# A minibinder for an Activator of Hsp90 ATPase 1 family protein

The target is an Activator of Hsp90 ATPase 1 family protein from Mycobacteriales.

Target sequence: MFEIERDRTAVELDMFMAASPETVWRALTEPDLMERWCARPVGLRAQVGSTFILEIPSDPPGEVSCEVVTADPARRFTHSYTDLRAARPMRWMVDFTLVPEGTGTRVLLVFSGFDIDDRQQAFARNAVERGWSRTLFPRLGAVVADLAG

Starting design: MRVGLTSRGDDVTSYIYMDPDERPETVTVNAFATRDGRRRLIRRETLPVVEDGGERLATLRVVMRPPDTHVSVIVRFSDGRVDWFRIRRKRQ

The predicted pose of the binder on its target:
Amino acid sequence: MFEIERDRTAVELDMFMAASPETVWRALTEPDLMERWCARPVGLRAQVGSTFILEIPSDPPGEVSCEVVTADPARRFTHSYTDLRAARPMRWMVDFTLVPEGTGTRVLLVFSGFDIDDRQQAFARNAVERGWSRTLFPRLGAVVADLAG
Amino acid sequence: MRVGLTSRGDDVTSYIYMDPDERPETVTVNAFATRDGRRRLIRRETLPVVEDGGERLATLRVVMRPPDTHVSVIVRFSDGRVDWFRIRRKRQ
């Protein structure tokens, strides 16, 4: 028997990239590459249990604590996402799955853990969806294309 | 978006219902099956939206063979909106 699950506490997006999963992995996990599409990471290592800090360019600037939960090279990279400046920080999760597609890669993002009964977190979820679909995924794609090219 | 399903054995049919004020002619879906924590793309398709009994819907057919645990479906509407759902095997 099967059922439908609707998880309103999450954003799920995908994008095709004309590059190998290994190339996408580099863009997701190398600090100098991540800085080009997302934010400056401090301490980023693609190793389970490692922590890093994202410095979010906003006004005021944001600081996000991240812990690597899954690091399966060229297949899956998962890390937590905790806004250190929030009055009541929530541990969100960022999950990249790399799926081979022809000679390229389809990248699946699941960004989850939003408490949508909290107005500020519902706003954050919508902002994450819009920011990733309009800006961050295209920027990641551009970094990946440059590496492949 | 509202989603229903029927199934026969491992064949699962999802019914993706449009909101009443939306008139897309098609939706685009990407479906990923999960097996042992790994995902694979099992469908990438543009589906027609058809009218049936006062409802407007797209129909997605997938096969979920053991040990597949779930299928993630990402739905893209013509206005750029994205939504998603998951098909999951119920626990015994």

Every structure and every effect on binding described here is a computer prediction, not a measurement.

## Along the target's N-terminal strand

We begin with R88S. In the binder's eighth strand, Arg88 pairs backbone to backbone with the target's Glu3, rests against it, and forms salt bridges to Glu3 and Glu5. Computed binding stays about level, so the starting design remains the parent, our best design so far. Serine keeps the backbone pairing and hydrogen-bonds to Glu5, which suggests that these salt bridges are dispensable.

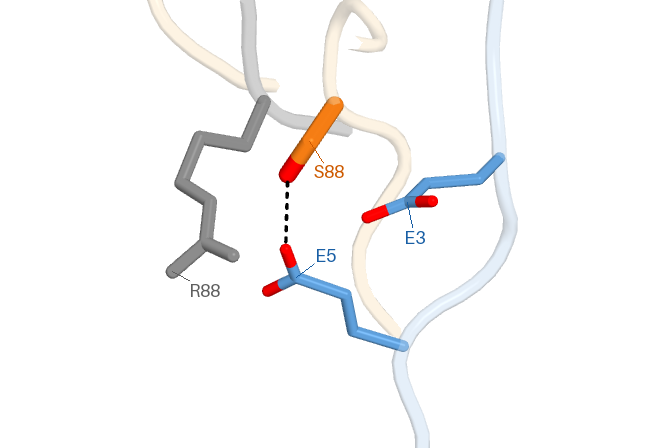
R88S beside the target's Glu3 and Glu5, with the old side chain in gray, the new one in orange and target residues in blue. Here and below, any dashes link polar atoms that lie close in one sampled model; the text counts only contacts that most of the models share.

Next comes L5I, in the binder's first strand, where leucine lies against the target's Phe2, Glu3 and Ile4. The modelled interaction hardly changes, and we keep leucine. Isoleucine loses Glu3 but still covers Phe2 and Ile4, probably the contacts that matter to a hydrophobic side chain.

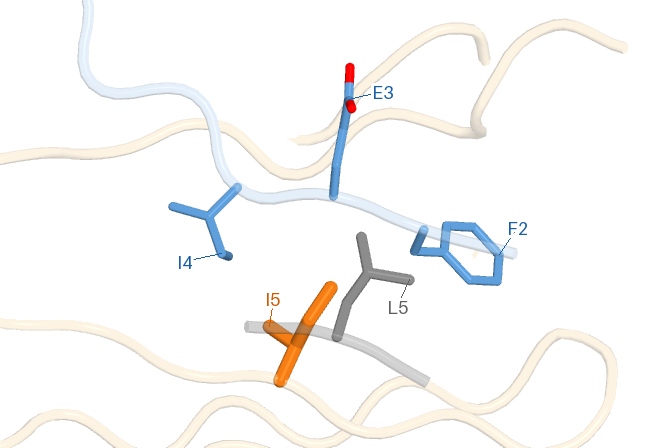
L5I with the target's Phe2, Glu3 and Ile4.

Round three, I74K, takes us to the seventh strand, where Ile74 sits across the neighbouring target strand at Glu12, Leu13 and Asp14. The variant is predicted to bind more weakly and is dropped. It has no reliable pose to inspect, but the nearby acids evidently do not guarantee a home for a positive charge.

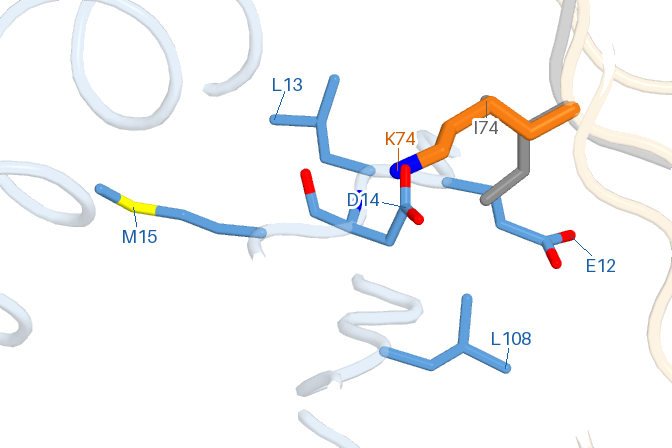
I74K laid onto the parent's pose, near the target's Glu12, Leu13, Asp14, Met15 and Leu108.

K90N alters the binder's tail, where Lys90 makes a backbone hydrogen bond with the target's Met1 and touches Met1, Phe2 and Glu3. Computed binding is much the same, and lysine stays. Asparagine reaches only Met1 but preserves the backbone bond, so the longer side chain seems to add little.

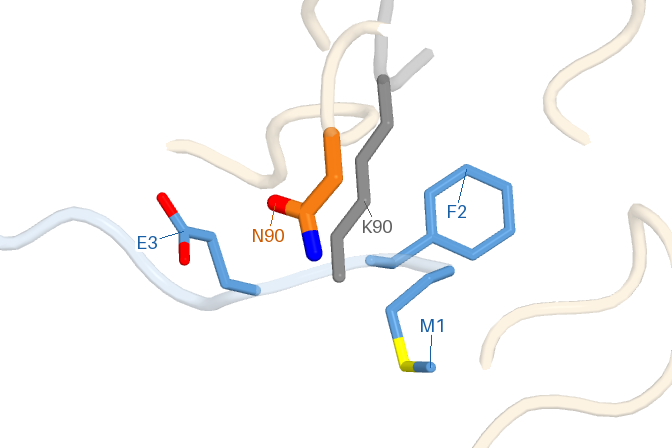
K90N with the target's Met1, Phe2 and Glu3.

## Across the target's sheet and its edges

Now take S7M+S72Y+I74R. The binder's Ser7 touches the target's Phe2, Ser72 grazes Glu12, and Ile74 covers Glu12 through Asp14. This is a far poorer predicted binder, and we discard it. No dependable pose emerges. Larger side chains at neighbouring sites 72 and 74 may crowd the interface, though no single replacement can be blamed.

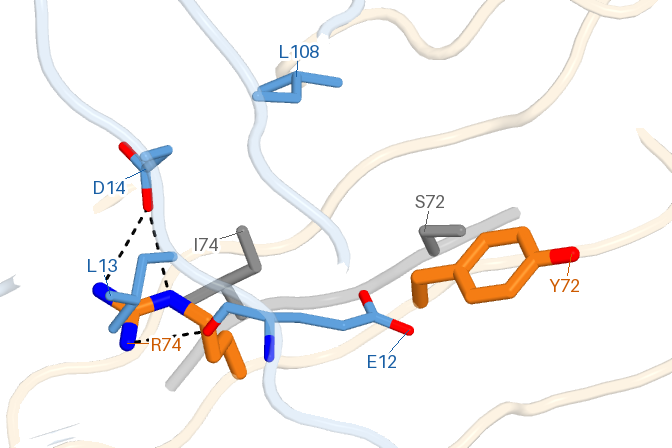
I74R and S72Y near the target's Glu12, Leu13, Asp14 and Leu108.

Round six is M1F. The binder's first residue hydrogen-bonds through its backbone to the target's Arg6. The modelled interaction holds steady, and the parent stands. Phenylalanine retains that bond and adds packing against Arg6, apparently too peripheral to matter.

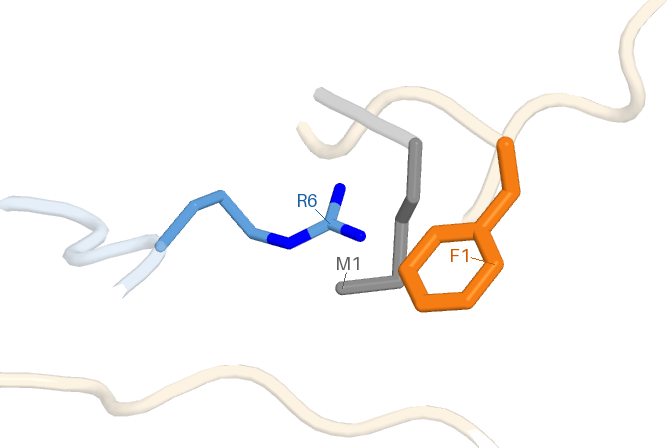
M1F beside the target's Arg6.

Consider D10E+L41R+R44Q. The binder's Asp10 just brushes the target's Phe2. In the fourth strand, Leu41 skims Val99, Glu101 and Arg106, while Arg44 forms a salt bridge with Glu101 close to the like-charged Arg106. Computed binding barely moves, so none of these is retained. Glu10 finds no lasting contact and Gln44 makes only faint ones, while Arg41 takes over both the salt bridge and the nearness to Arg106. The same electrostatic bargain seems simply to have changed position.

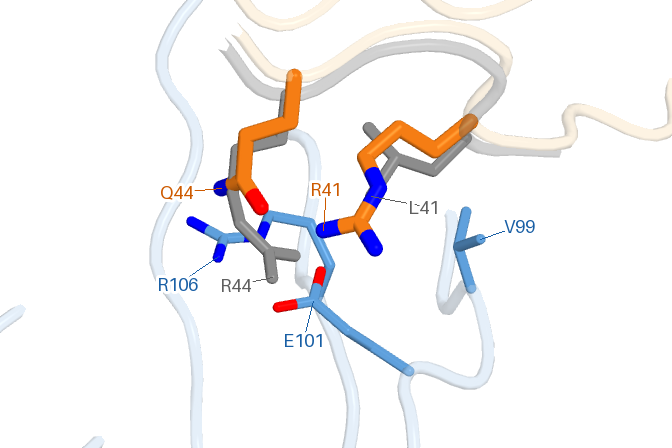
L41R and R44Q with the target's Val99, Glu101 and Arg106.

With I74Q, we again replace the isoleucine lying over the target's Glu12, Leu13 and Asp14. The modelled interaction gets weaker, and isoleucine stays. The pose is uncertain, but glutamine is neutral, so charge alone cannot account for the losses here. More likely, the site prefers a compact, nonpolar side chain that suits a strand.

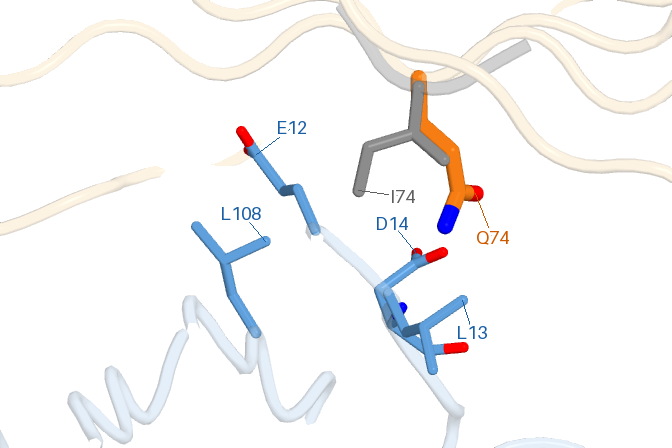
I74Q laid onto the parent's pose, near the target's Glu12, Leu13, Asp14 and Leu108.

Round nine combines R40H+D83S+R88N. The binder's Arg40 scarcely reaches the target's Val99, Asp83 makes a salt bridge with Arg6, and Arg88 engages Glu3 and Glu5. Computed binding goes down, and the set is dropped without yielding a trustworthy pose. Since position 88 tolerated serine, the loss of Asp83's charge pairing is a plausible cause, but it is never tested alone.

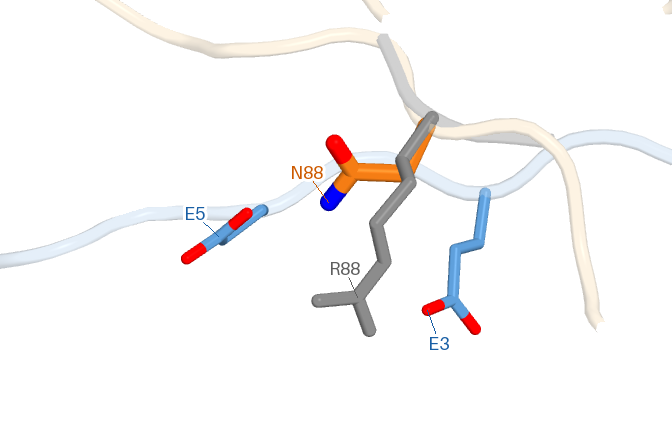
R88N laid onto the parent's pose, beside the target's Glu3 and Glu5.

D10N changes a binder loop residue that only grazes the target's Phe2. This design is predicted to bind more tightly and becomes the parent. Asparagine touches Phe2 just as lightly, so the contacts do not explain the gain. Removing a negative charge near the target's acidic N-terminal stretch may help.

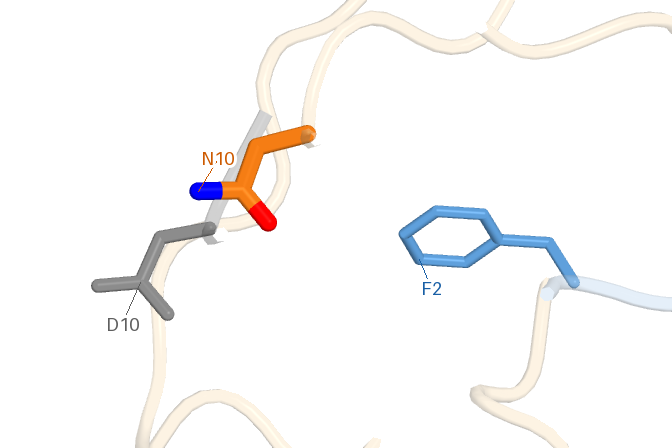
D10N near the target's Phe2.

## Around the target's Glu12 and Asp14

In this parent, the binder's Ser72 hydrogen-bonds to the target's Glu12, and round eleven tries S72L. Computed binding falls sharply, so serine stays. There is no credible pose, but leucine is bulkier and has no hydroxyl to offer the carboxylate.

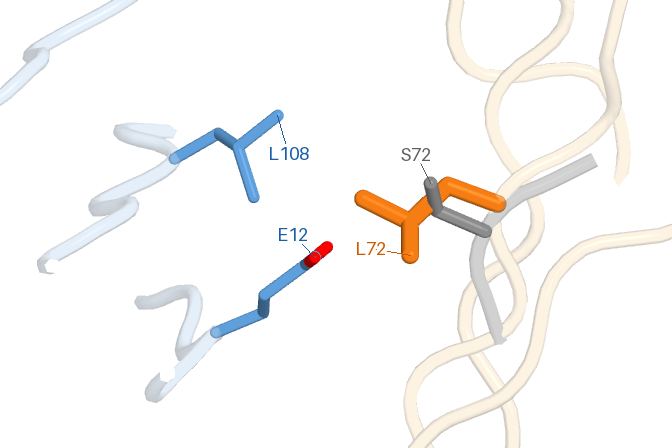
S72L near the target's Glu12 and Leu108.

Next is R44H+E45R+R76H. The binder's Arg44 pairs with the target's Glu101 near Arg106, and Glu45 has no persistent partner. Binder Arg76, in the seventh strand, forms a salt bridge with the target's Asp14 and hydrogen-bonds to its backbone. The result is a much better predicted binder, and all three replacements pass into the new parent.

His76 now hydrogen-bonds to Asp14 and packs against it, His44 only brushes Arg106, and Arg45 makes no steady contact. The binder's Trp84 also shifts, gaining the target's Asp7 while losing Glu129 and a hydrogen bond to Ala10's backbone. A snugger fit at Asp14 and less repulsion from Arg106 could both contribute, but we cannot divide the credit.

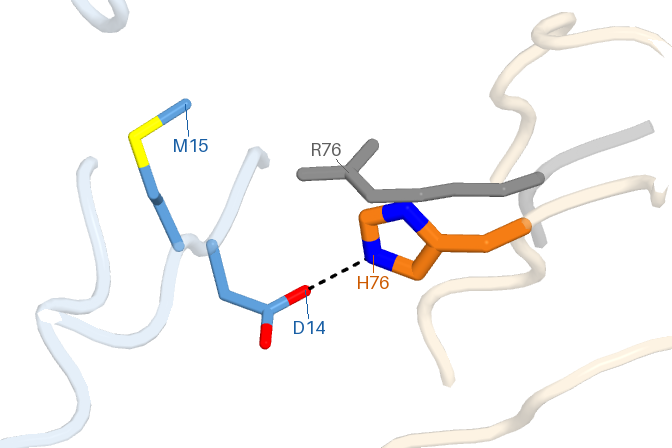
R76H with the target's Asp14 and Met15.

Round thirteen tests R86K. In the eighth strand, Arg86 pairs with the backbone of the target's Glu5, leans on Asp7, and forms salt bridges to Glu5, Asp7 and Glu12. The variant is predicted to bind more weakly, and we keep arginine. Lysine holds the backbone pairing and packs on Glu5, but bridges only to Glu12. Trp84 also loses Asp7, and new contacts elsewhere do not compensate. Arginine's broad guanidinium group probably spans this acidic cluster better than lysine's single amine.

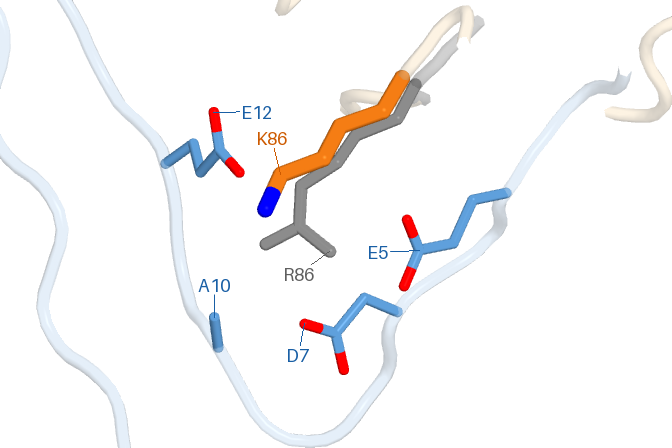
R86K among the target's Glu5, Asp7, Ala10 and Glu12.

Then comes S7I+G37W+I74K. The binder's Ser7 touches the target's Phe2, the backbone of loop residue Gly37 hydrogen-bonds to the target's Arg76, and Ile74 covers Glu12 through Asp14. The modelled interaction gets far weaker, and the parent is unchanged. No pose is reliable. Lys74 was already costly alone, and the other replacements may add to the damage.

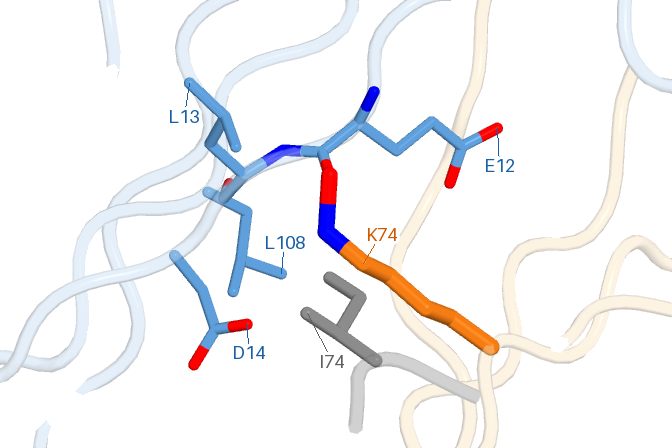
I74K near the target's Glu12, Leu13, Asp14 and Leu108.

Round fifteen applies S72L to the current parent, whose serine still hydrogen-bonds to the target's Glu12. Computed binding drops steeply, and leucine is again set aside. This time we can see it packing on Glu12 and Leu108. The hydrogen bond is gone, the binder's Arg86 loses its salt bridge to Glu5, and both Arg86 and Trp84 stop packing on Asp7. The added bulk appears to unsettle neighbouring contacts.

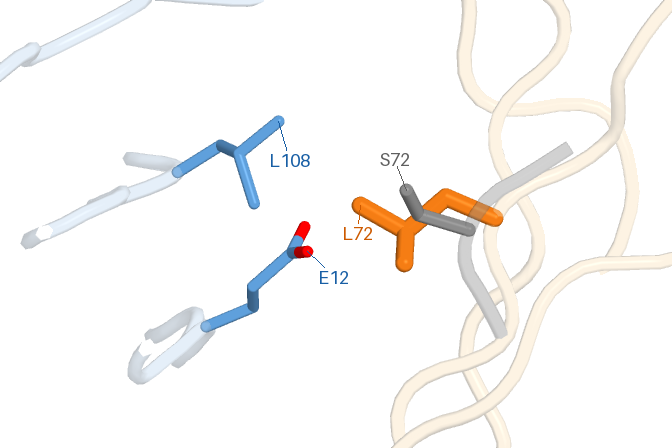
S72L with the target's Glu12 and Leu108.

## The binder's fourth, seventh and eighth strands

Now consider R38Y+R39Y+S72L. The binder's Arg38 lies near the target's Arg75. Binder Arg39 lies near the target's Arg76, bridges to Asp95 and rests on Leu108, while Ser72 bonds to Glu12. This is a poorer predicted binder and is not kept. Tyr38 packs on the target's Arg76, Tyr39 keeps Leu108 but loses the salt bridge, and Leu72 contacts Glu12 and Leu108 as Arg86 again loses its bridge to Glu5. The decline is milder than with S72L alone, so the tyrosines may offset some of it, perhaps by relieving repulsion.

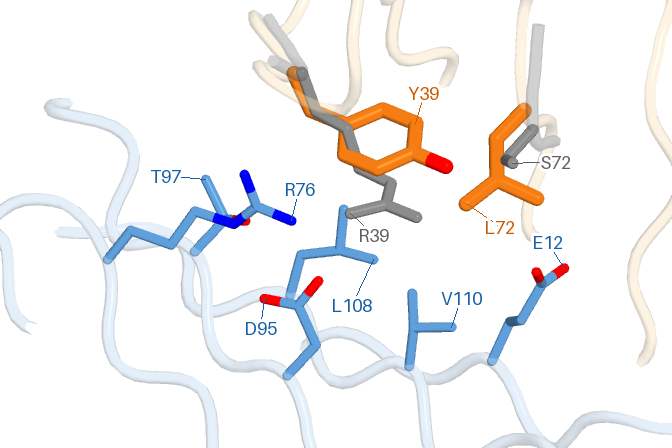
R39Y and S72L with the target's Glu12, Arg76, Asp95, Thr97, Leu108 and Val110.

R38Y+S72L+R86K replaces the binder's arginine near the target's Arg75, the serine bonded to Glu12, and the arginine spanning Glu5, Asp7 and Glu12. It is predicted to bind far more weakly, so the parent stays. Tyr38 packs on Arg75 and hydrogen-bonds to the target's Asp72, Leu72 contacts Glu12 and Leu108, and Lys86 keeps its backbone pairing but forms no salt bridge. S72L and R86K were each unfavorable alone, and tyrosine's new contacts seem unable to make up for them.

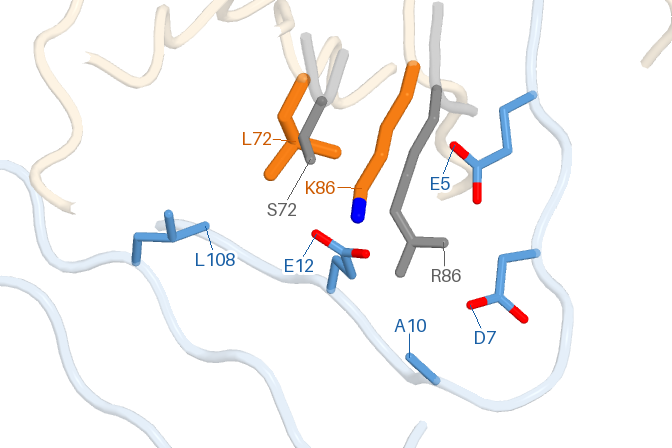
R86K and S72L with the target's Glu5, Asp7, Ala10, Glu12 and Leu108.

## What this target wants

The best design comes from round twelve and carries D10N+R44H+E45R+R76H. It is predicted to bind far more tightly than the starting design, with a confidently modelled interface.

Final design: MRVGLTSRGNDVTSYIYMDPDERPETVTVNAFATRDGRRRLIRHRTLPVVEDGGERLATLRVVMRPPDTHVSVIVHFSDGRVDWFRIRRKRQ

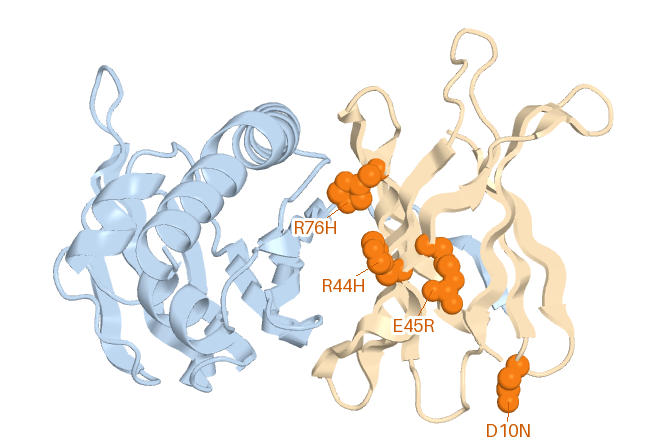
The whole final complex, with the target in pale blue, the binder in pale orange and the side chains that differ from the start as orange spheres.

The favored models pair the backbone of binder residues 84, 86, 88 and 90 with the target's N-terminal stretch, from Met1 to Arg6. Around this pairing, the binder's Val3, Leu5, Val12, Met64, Phe85 and Ile87 cover the target's Phe2 and Ile4, and Phe32 reaches Leu108. Trp84 lies against the target's Ala10 through Glu12, and Asp83 pairs with Arg6. Of these supporting residues, only Leu5 is varied alone, and isoleucine serves about as well.

The clearest predicted preferences surround the target's Glu12. Binder position 72 favors a small hydrogen-bonding serine, position 74 a nonpolar isoleucine, and position 86 an arginine that can span Glu5, Asp7 and Glu12. The predictions also favor neutral asparagine at binder position 10 and, as a group, His44, Arg45 and His76, the last fitting against the target's Asp14. The side chains at binder positions 1, 88 and 90 look more forgiving, provided their backbone bonds survive.

The predictions argue against bulk at position 72, long polar or charged side chains at 74, and lysine at 86. On this acidic surface, they favor a side chain that fits over one that merely brings a positive charge.